Interviewer: The target is the DUF4248 domain-containing protein from Porphyromonas: MTQNQNTIQRQKAKYAVMTVKEVAVCYYPTYSPRYASQKFRRDIEEYPELKKALEAHGWQMNKRSFFPAHLDLLKQYLGAWDV

The starting antibody Fv, numbered sequentially along each chain, is: VH: DVQLQESGPSLVKPSQTLSLTCSVTGDSITRDAWSWIRKFPGNRLEYMGYVDDEGRTNYNPSLKSRISITRDTSKNQYYLDLNSVTTEDTATYYCANGAFDYWGQGTLVTVSA VL: DIVLTQSPATLSVTPGNSVSLSCRASQSRPGILHWYQQKSHESPRLLIKYASRRNSGIPSRFSGSGSGTDFTLSINSVETEDFGMYFCQQEYKDGITFGGGTKLEIK

Predicted complex (target, then binder):
Amino acid sequence: MTQNQNTIQRQKAKYAVMTVKEVAVCYYPTYSPRYASQKFRRDIEEYPELKKALEAHGWQMNKRSFFPAHLDLLKQYLGAWDV
Amino acid sequence: DVQLQESGPSLVKPSQTLSLTCSVTGDSITRDAWSWIRKFPGNRLEYMGYVDDEGRTNYNPSLKSRISITRDTSKNQYYLDLNSVTTEDTATYYCANGAFDYWGQGTLVTVSA
Amino acid sequence: DIVLTQSPATLSVTPGNSVSLSCRASQSRPGILHWYQQKSHESPRLLIKYASRRNSGIPSRFSGSGSGTDFTLSINSVETEDFGMYFCQQEYKDGITFGGGTKLEIK
Repeated sequence: MTQNQNTIQRQKAKYAVMTVKEVAVCYYPTYSPRYASQKFRRDIEEYPELKKALEAHGWQMNKRSFFPAHLDLLKQYLGAWDV
Repeated sequence: DVQLQESGPSLVKPSQTLSLTCSVTGDSITRDAWSWIRKFPGNRLEYMGYVDDEGRTNYNPSLKSRISITRDTSKNQYYLDLNSVTTEDTATYYCANGAFDYWGQGTLVTVSA
Repeated sequence: DIVLTQSPATLSVTPGNSVSLSCRASQSRPGILHWYQQKSHESPRLLIKYASRRNSGIPSRFSGSGSGTDFTLSINSVETEDFGMYFCQQEYKDGITFGGGTKLEIK
């Protein structure tokens, strides 16, 4: 992935639906995507305030994607991945 | 239940390679990431590195030129090699899983001439 | 890299009294901080996950708080089995870091 592709991917993430795996790789880029997803789902499952906030905006642990409102919540509770 | 056990020498001479084995029972090492951590005299912990579920590694930058973490999935073991040791590498070495909820008992390695 | 600074380095307490241990991060990671206990001759034990969530089996006298860069582990009514080392830890894309530790000892 080139630096231009990274910039386009960040802009896409701001305005579009992202998968759980796509966000997980942003938070944990040095792990395999499978393990990054596992770690990231554990972050949500075991951080009660984040989990409750996502659920209040229509997200549940069995969902595979986030809407932009969810992405804003993730940045608030876990820190922004694009900084 | 997952259990981890460190093994290897307790005494290593300066300039040699420190080699340790972590034996894992109770689950396949292909299902998690696996780490090495060490505790120095004076009780400071240092994260050394991991090998993940697919064999990818990531190392503490302070050790990157000297460290290698490998695994053997058929033996359900993973390994630490630390090259060119000095007395400053004297520590208790622990293996642990990726979430750090399972730890080995630790093994003291002394680096002495 | 994130640096986790724990204070004080040593904390002397009479059993029955309460204490607070500090961990400060060099960068803000709003809720991603974990606490471990290590007693003499034992491996570290996970106490608190995600700043405030007690791990399974951890007594309620242990609690965690904080966000941003400032985190606190509180032990209400310290018991003799609580003496030992306490470490904070974070993981993020920049890697895995432990704090320098606080030694809790009998006064």

All structures and binding effects here are computed predictions, not experimental measurements.

What do light Y50->S and I96->F do?

Designer: The pair is computed to be strongly unfavorable. In CDR-L2, light Y50 hydrogen-bonds to target D43 and lies against D43, E46 and Y47, while the small serine reaches only Y47. Light 96 just grazes target Y31 before and after, and light E91 loses hold of that ring. The starting design remains the lead.

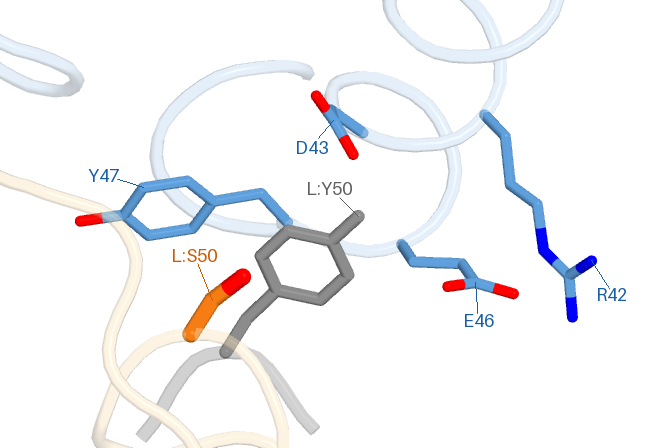
Light Y50->S near target D43, E46 and Y47, with the old side chain gray, the new one orange and target residues blue. Each close-up shows one of several predicted models, with close polar atoms joined by dashes; the text counts only contacts that most of the models share.

Interviewer: How about heavy Y50->W and R56->K?

Designer: This variant is computed to be very unfavorable, with no reliable pose. In CDR-H2, heavy Y50 hydrogen-bonds to target T30 and the backbone of T30 and Y31, while heavy R56 rests on S32. Tryptophan lacks the hydroxyl and may crowd that loop, though the lysine could also matter.

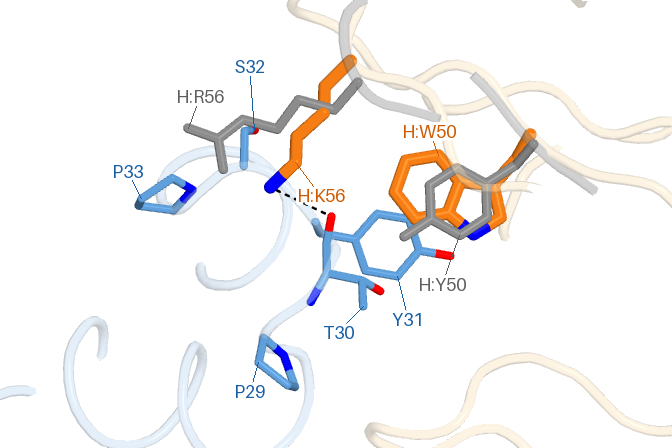
Heavy Y50->W and R56->K beside target T30, Y31 and S32.

Interviewer: And heavy D53->W with R56->Y?

Designer: They are computed to be unfavorable. Heavy D53 gives up a salt bridge to target R34 and a hydrogen bond to S32, and the tryptophan lies against R34, Y35 and Q38 instead. The tyrosine still touches S32. Heavy E54 takes over the salt bridge, but heavy Y50 loses some hydrogen bonding, so the added packing apparently does not repay the polar disruption.

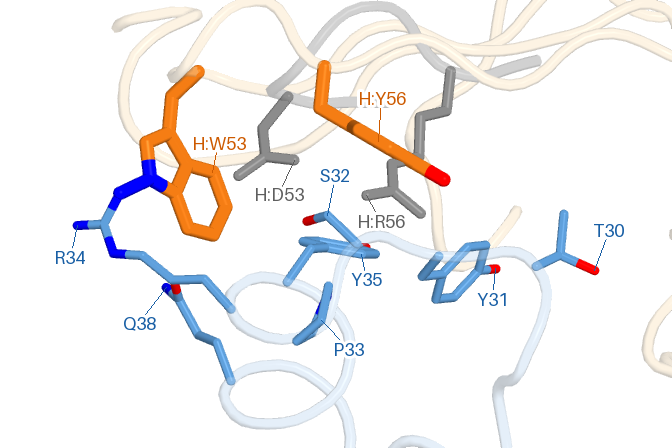
Heavy D53->W and R56->Y with target S32, R34, Y35 and Q38.

Interviewer: What about heavy R56->T and light Y92->N?

Designer: The result is computed to be strongly unfavorable, and the placement is uncertain. Light Y92, in CDR-L3, sits against target Y27 and hydrogen-bonds to the backbone of A80. Both replacements are shorter, so they may fall short of those residues and of target S32.

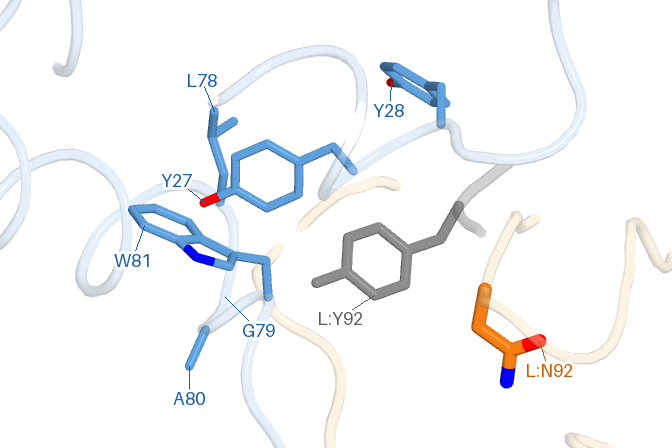
Light Y92->N, overlaid on the earlier pose, near target Y27 and A80.

Interviewer: Suppose the changes are heavy G98->Y, light G31->W and light E91->Y?

Designer: That combination is computed to be highly unfavorable, without a dependable pose. Heavy G98 skims target Y35 and K39, and light G31 skims Y47 and Y77, so large rings may not fit. Tyrosine also removes the charge of light E91, which pairs with target K39 while nestling against Y28 and Y31.

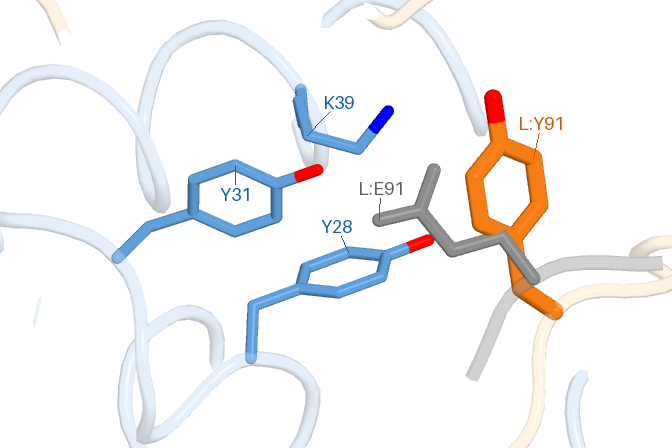
Light E91->Y, overlaid on the earlier pose, among target Y28, Y31 and K39.

Interviewer: How do heavy A33->P and light E91->G fare?

Designer: They too are computed to be very unfavorable, and no trustworthy pose emerges. Heavy A33 touches target Y35, and proline could distort CDR-H1 there. Glycine strips away light E91's salt bridge and its hydrogen bond to target Y31. The glutamate may well matter, but it is never changed alone.

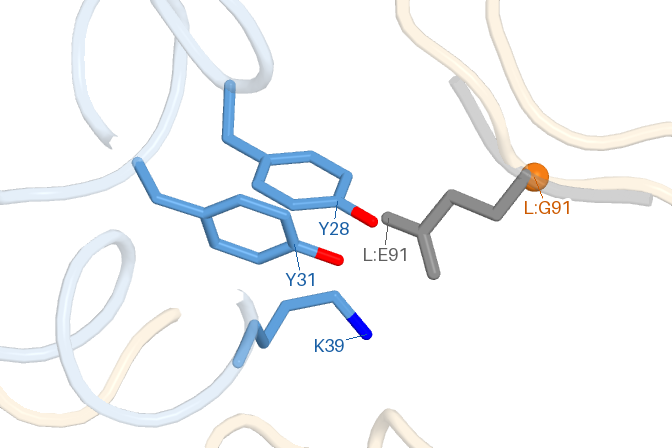
Light E91->G, overlaid on the earlier pose, with target Y28, Y31 and K39.

Interviewer: What happens with heavy R31->Q and D32->F?

Designer: The effect is computed to be strongly unfavorable, again with no settled pose. Heavy R31 hardly reaches target Q38, but heavy D32 hydrogen-bonds to Y35. Phenylalanine cannot make that bond, which is a plausible cause.

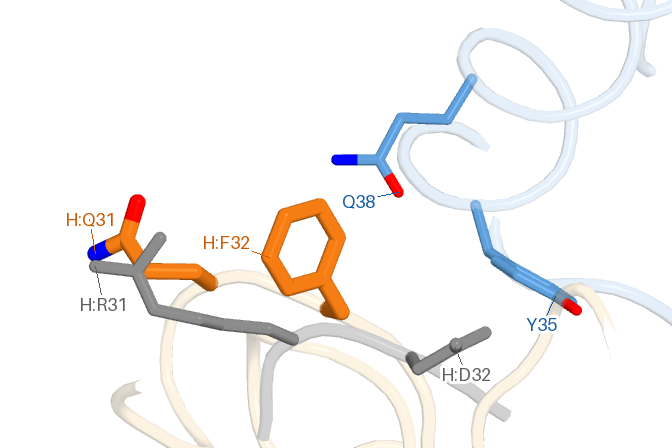
Heavy D32->F and R31->Q near target Y35 and Q38.

Interviewer: And heavy D53->W, heavy E54->Q and light I32->L?

Designer: Together they are computed to be highly unfavorable, and the pose is unresolved. In the lead, heavy E54 touches target S32 and light I32 touches L78. The earlier tryptophan variant keeps E54 to pair with target R34. Here both acids are gone, which may leave that arginine without a partner.

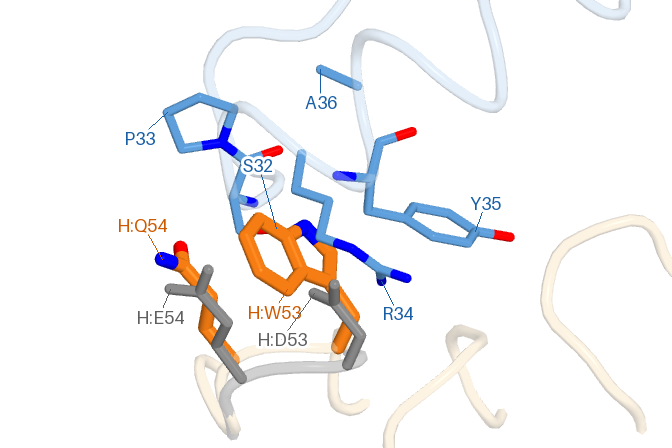
Heavy D53->W and E54->Q, overlaid on the earlier pose, near target S32, R34 and Y35.

Interviewer: What about heavy A99->D, light I32->K and light Y50->S?

Designer: This set is computed to be favorable and becomes the current lead. Heavy A99, in CDR-H3, only brushes target Y35 and R42, whereas aspartate forms salt bridges with K39 and R42. In CDR-L1, light 32 trades its nonpolar contact with target L78 for a salt bridge to D43.

The serine at light 50 scarcely touches target E46, and light R53 loses its hydrogen bond to that residue's backbone. But D43 now has lysine as a partner, which may explain why the tyrosine can be spared here. Charge matching probably drives the gain, though no change is isolated.

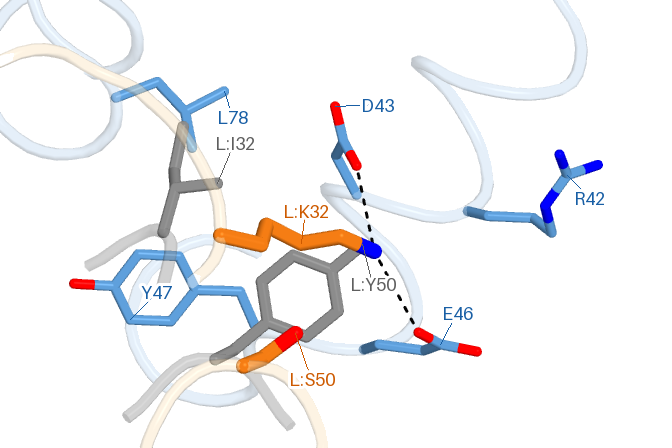
Light I32->K and Y50->S with target D43, E46, Y47 and L78.

Interviewer: What do light D94->S and G95->P do to that lead?

Designer: They are computed to be strongly unfavorable. Neither position holds a lasting target contact before or after. Nearby, though, light E91 loses its packing on target Y28 and its hydrogen bond to Y31, and light K93 leaves P29. That suggests an indirect effect through the shape of CDR-L3.

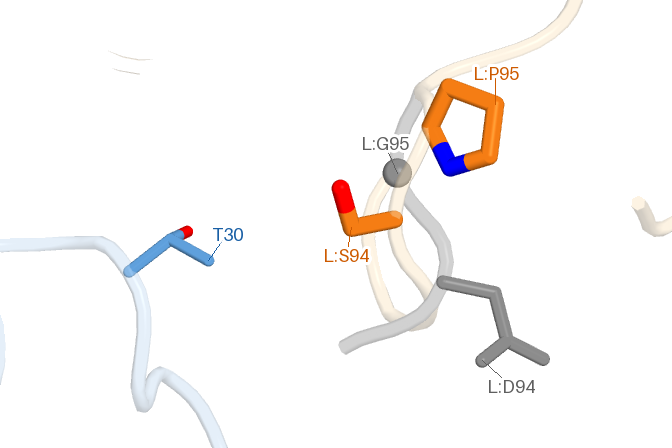
Light D94->S and G95->P near target T30.

Interviewer: How about heavy Y50->F and R56->E?

Designer: That variant is computed to be unfavorable. Phenylalanine sits against target Y31 and Y35 but, lacking the hydroxyl, drops the hydrogen bonds to the T30–Y31 loop. The glutamate no longer contacts target S32, and heavy D53 and E54 also let go of it. A looser hold on this loop is the likely cost.

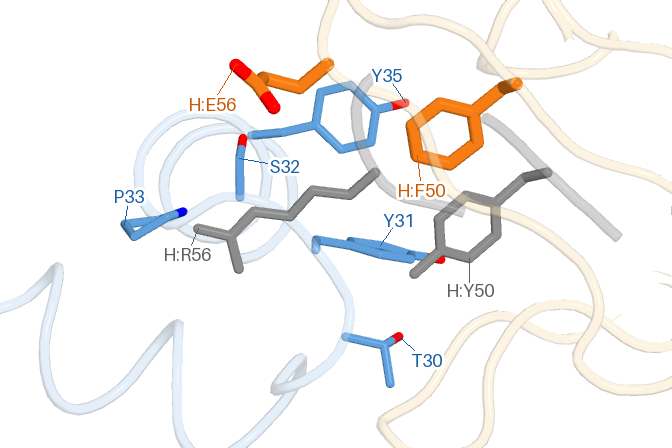
Heavy Y50->F and R56->E with target T30, Y31, S32 and Y35.

Interviewer: And heavy Y50->E, heavy D52->S and light K93->Y?

Designer: These are computed to be unfavorable, and the pose shifts. The glutamate keeps contact with target Y31, while heavy 52 moves its hydrogen bond from the backbone of S32 to that of T30. Light 93 exchanges target P29 and a bond to the W81 backbone for packing on Y27. Heavy A33 also leaves target Y35, and the new contacts seemingly do not compensate.

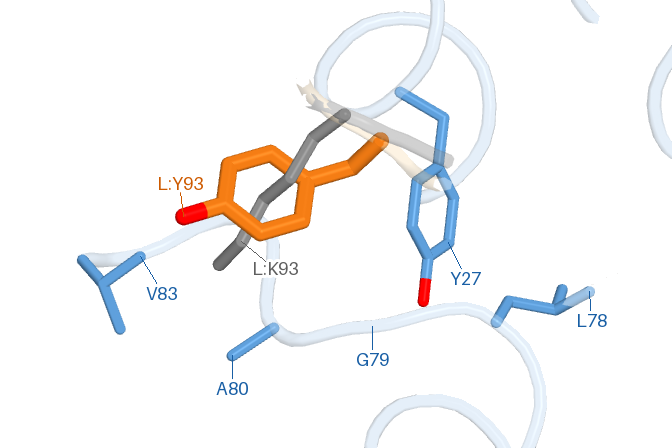
Light K93->Y near target Y27, with the old binder overlaid on the new pose.

Interviewer: What comes of heavy D53->Y and light R53->G?

Designer: The outcome is computed to be very unfavorable, with no credible pose. Light R53 barely reaches target E46 in the current lead, so it has little contact to lose, although glycine could loosen its loop. Tyrosine removes heavy D53's salt bridge to target R34, like the other aromatic replacement there.

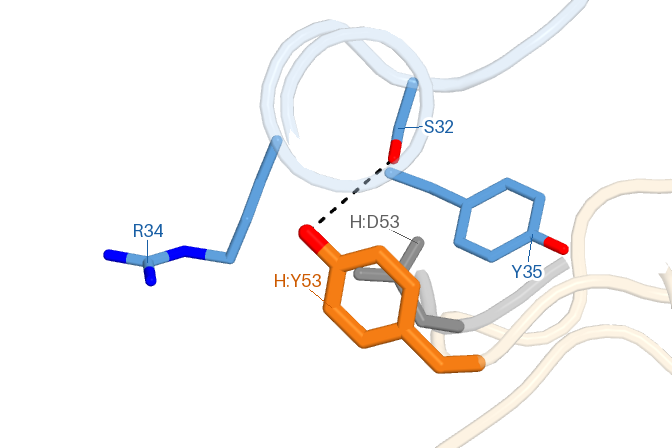
Heavy D53->Y beside target S32, R34 and Y35.

Interviewer: And light D94->S with I96->F?

Designer: This pairing is computed to be favorable, so it becomes the current lead. Where the aspartate has no steady contact, serine hydrogen-bonds to target T30 and rests against Y31. Light 96 still only grazes Y31.

There are costs: light E91 loses its Y28 contact and its Y31 hydrogen bond, light Y92 releases the A80 backbone, and light K32 approaches the like-charged target K39. The new hold on T30 may outweigh these. Both changes also appear in unfavorable variants, so their value seems to depend on context.

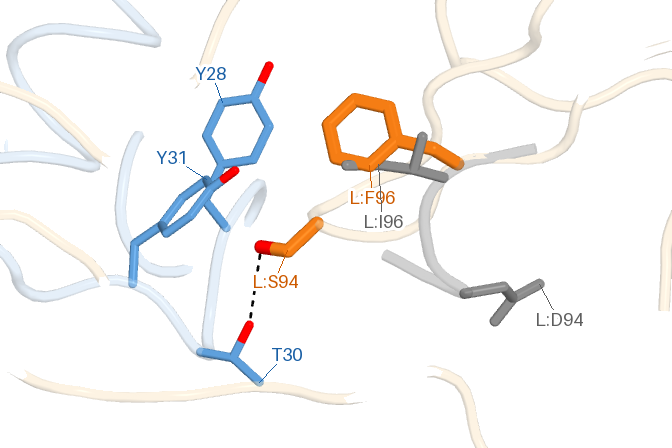
Light D94->S and I96->F with target Y28, T30 and Y31, the old binder overlaid on the new pose.

Interviewer: What about light R53->V and G95->P?

Designer: They are computed to be favorable, and both are kept. Valine replaces a marginal contact with target E46 by packing against the Y47 ring. Proline makes no steady contact, so the contacts do not explain its role, though it may suit a loop that now carries F96.

The pose also shifts. Heavy D32 gains a salt bridge to target R42, heavy D53 a hydrogen bond to Q38, and heavy E54 packing on R34. Heavy Y50 and D52 lose their hydrogen bonds to T30 and the S32 backbone, respectively.

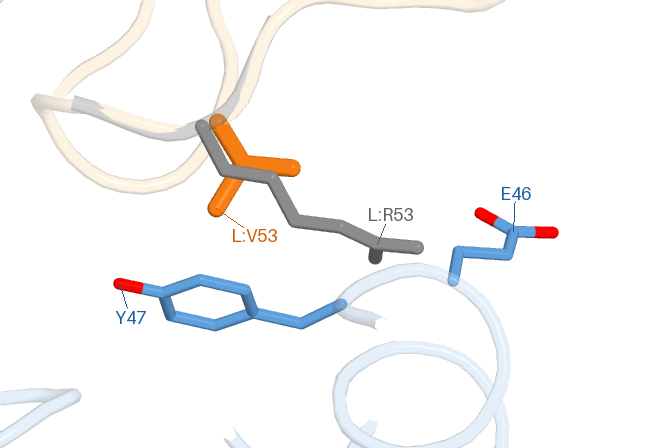
Light R53->V near target E46 and Y47, with the old binder overlaid on the new pose.

Interviewer: Which design is best overall?

Designer: That one, carrying heavy A99->D and light I32->K, Y50->S, R53->V, D94->S, G95->P and I96->F. Against the start it is computed to be strongly favorable, with a confidently predicted interface.

Its sequence is: VH: DVQLQESGPSLVKPSQTLSLTCSVTGDSITRDAWSWIRKFPGNRLEYMGYVDDEGRTNYNPSLKSRISITRDTSKNQYYLDLNSVTTEDTATYYCANGDFDYWGQGTLVTVSA VL: DIVLTQSPATLSVTPGNSVSLSCRASQSRPGKLHWYQQKSHESPRLLIKSASVRNSGIPSRFSGSGSGTDFTLSINSVETEDFGMYFCQQEYKSPFTFGGGTKLEIK

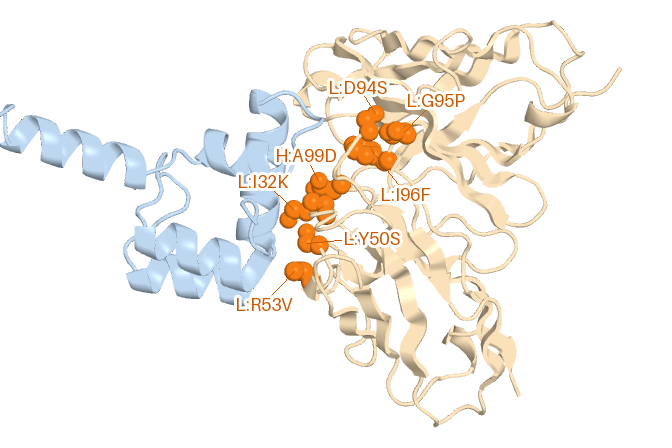
The final complex, with the target pale blue, the binder pale orange and side chains that differ from the start as orange spheres.

Interviewer: So what does this target want from a binder?

Designer: The predictions favor matched charges along its helix. Acids at heavy 53 and 54 face target R34, those at heavy 32 and 99 face R42, and heavy D99 and light E91 share K39. Lysines at light 32 and 49 meet target D43 and E46.

The target's Y27–S32 stretch suits aromatic rings at heavy 50, light 92 and light 96, a small polar serine at light 94, and arginine at heavy 56. Small nonpolar residues, heavy A33 and light V53, fit against target Y35 and Y47.

The predictions disfavor variants that swap the acids at heavy 32, heavy 53 or light 91 for aromatics, replace heavy Y50, or leave target D43 unpartnered. Since the changes come in groups, these are preferences for combinations, especially in CDR-L3, where the same residue is computed to fare differently with different neighbors.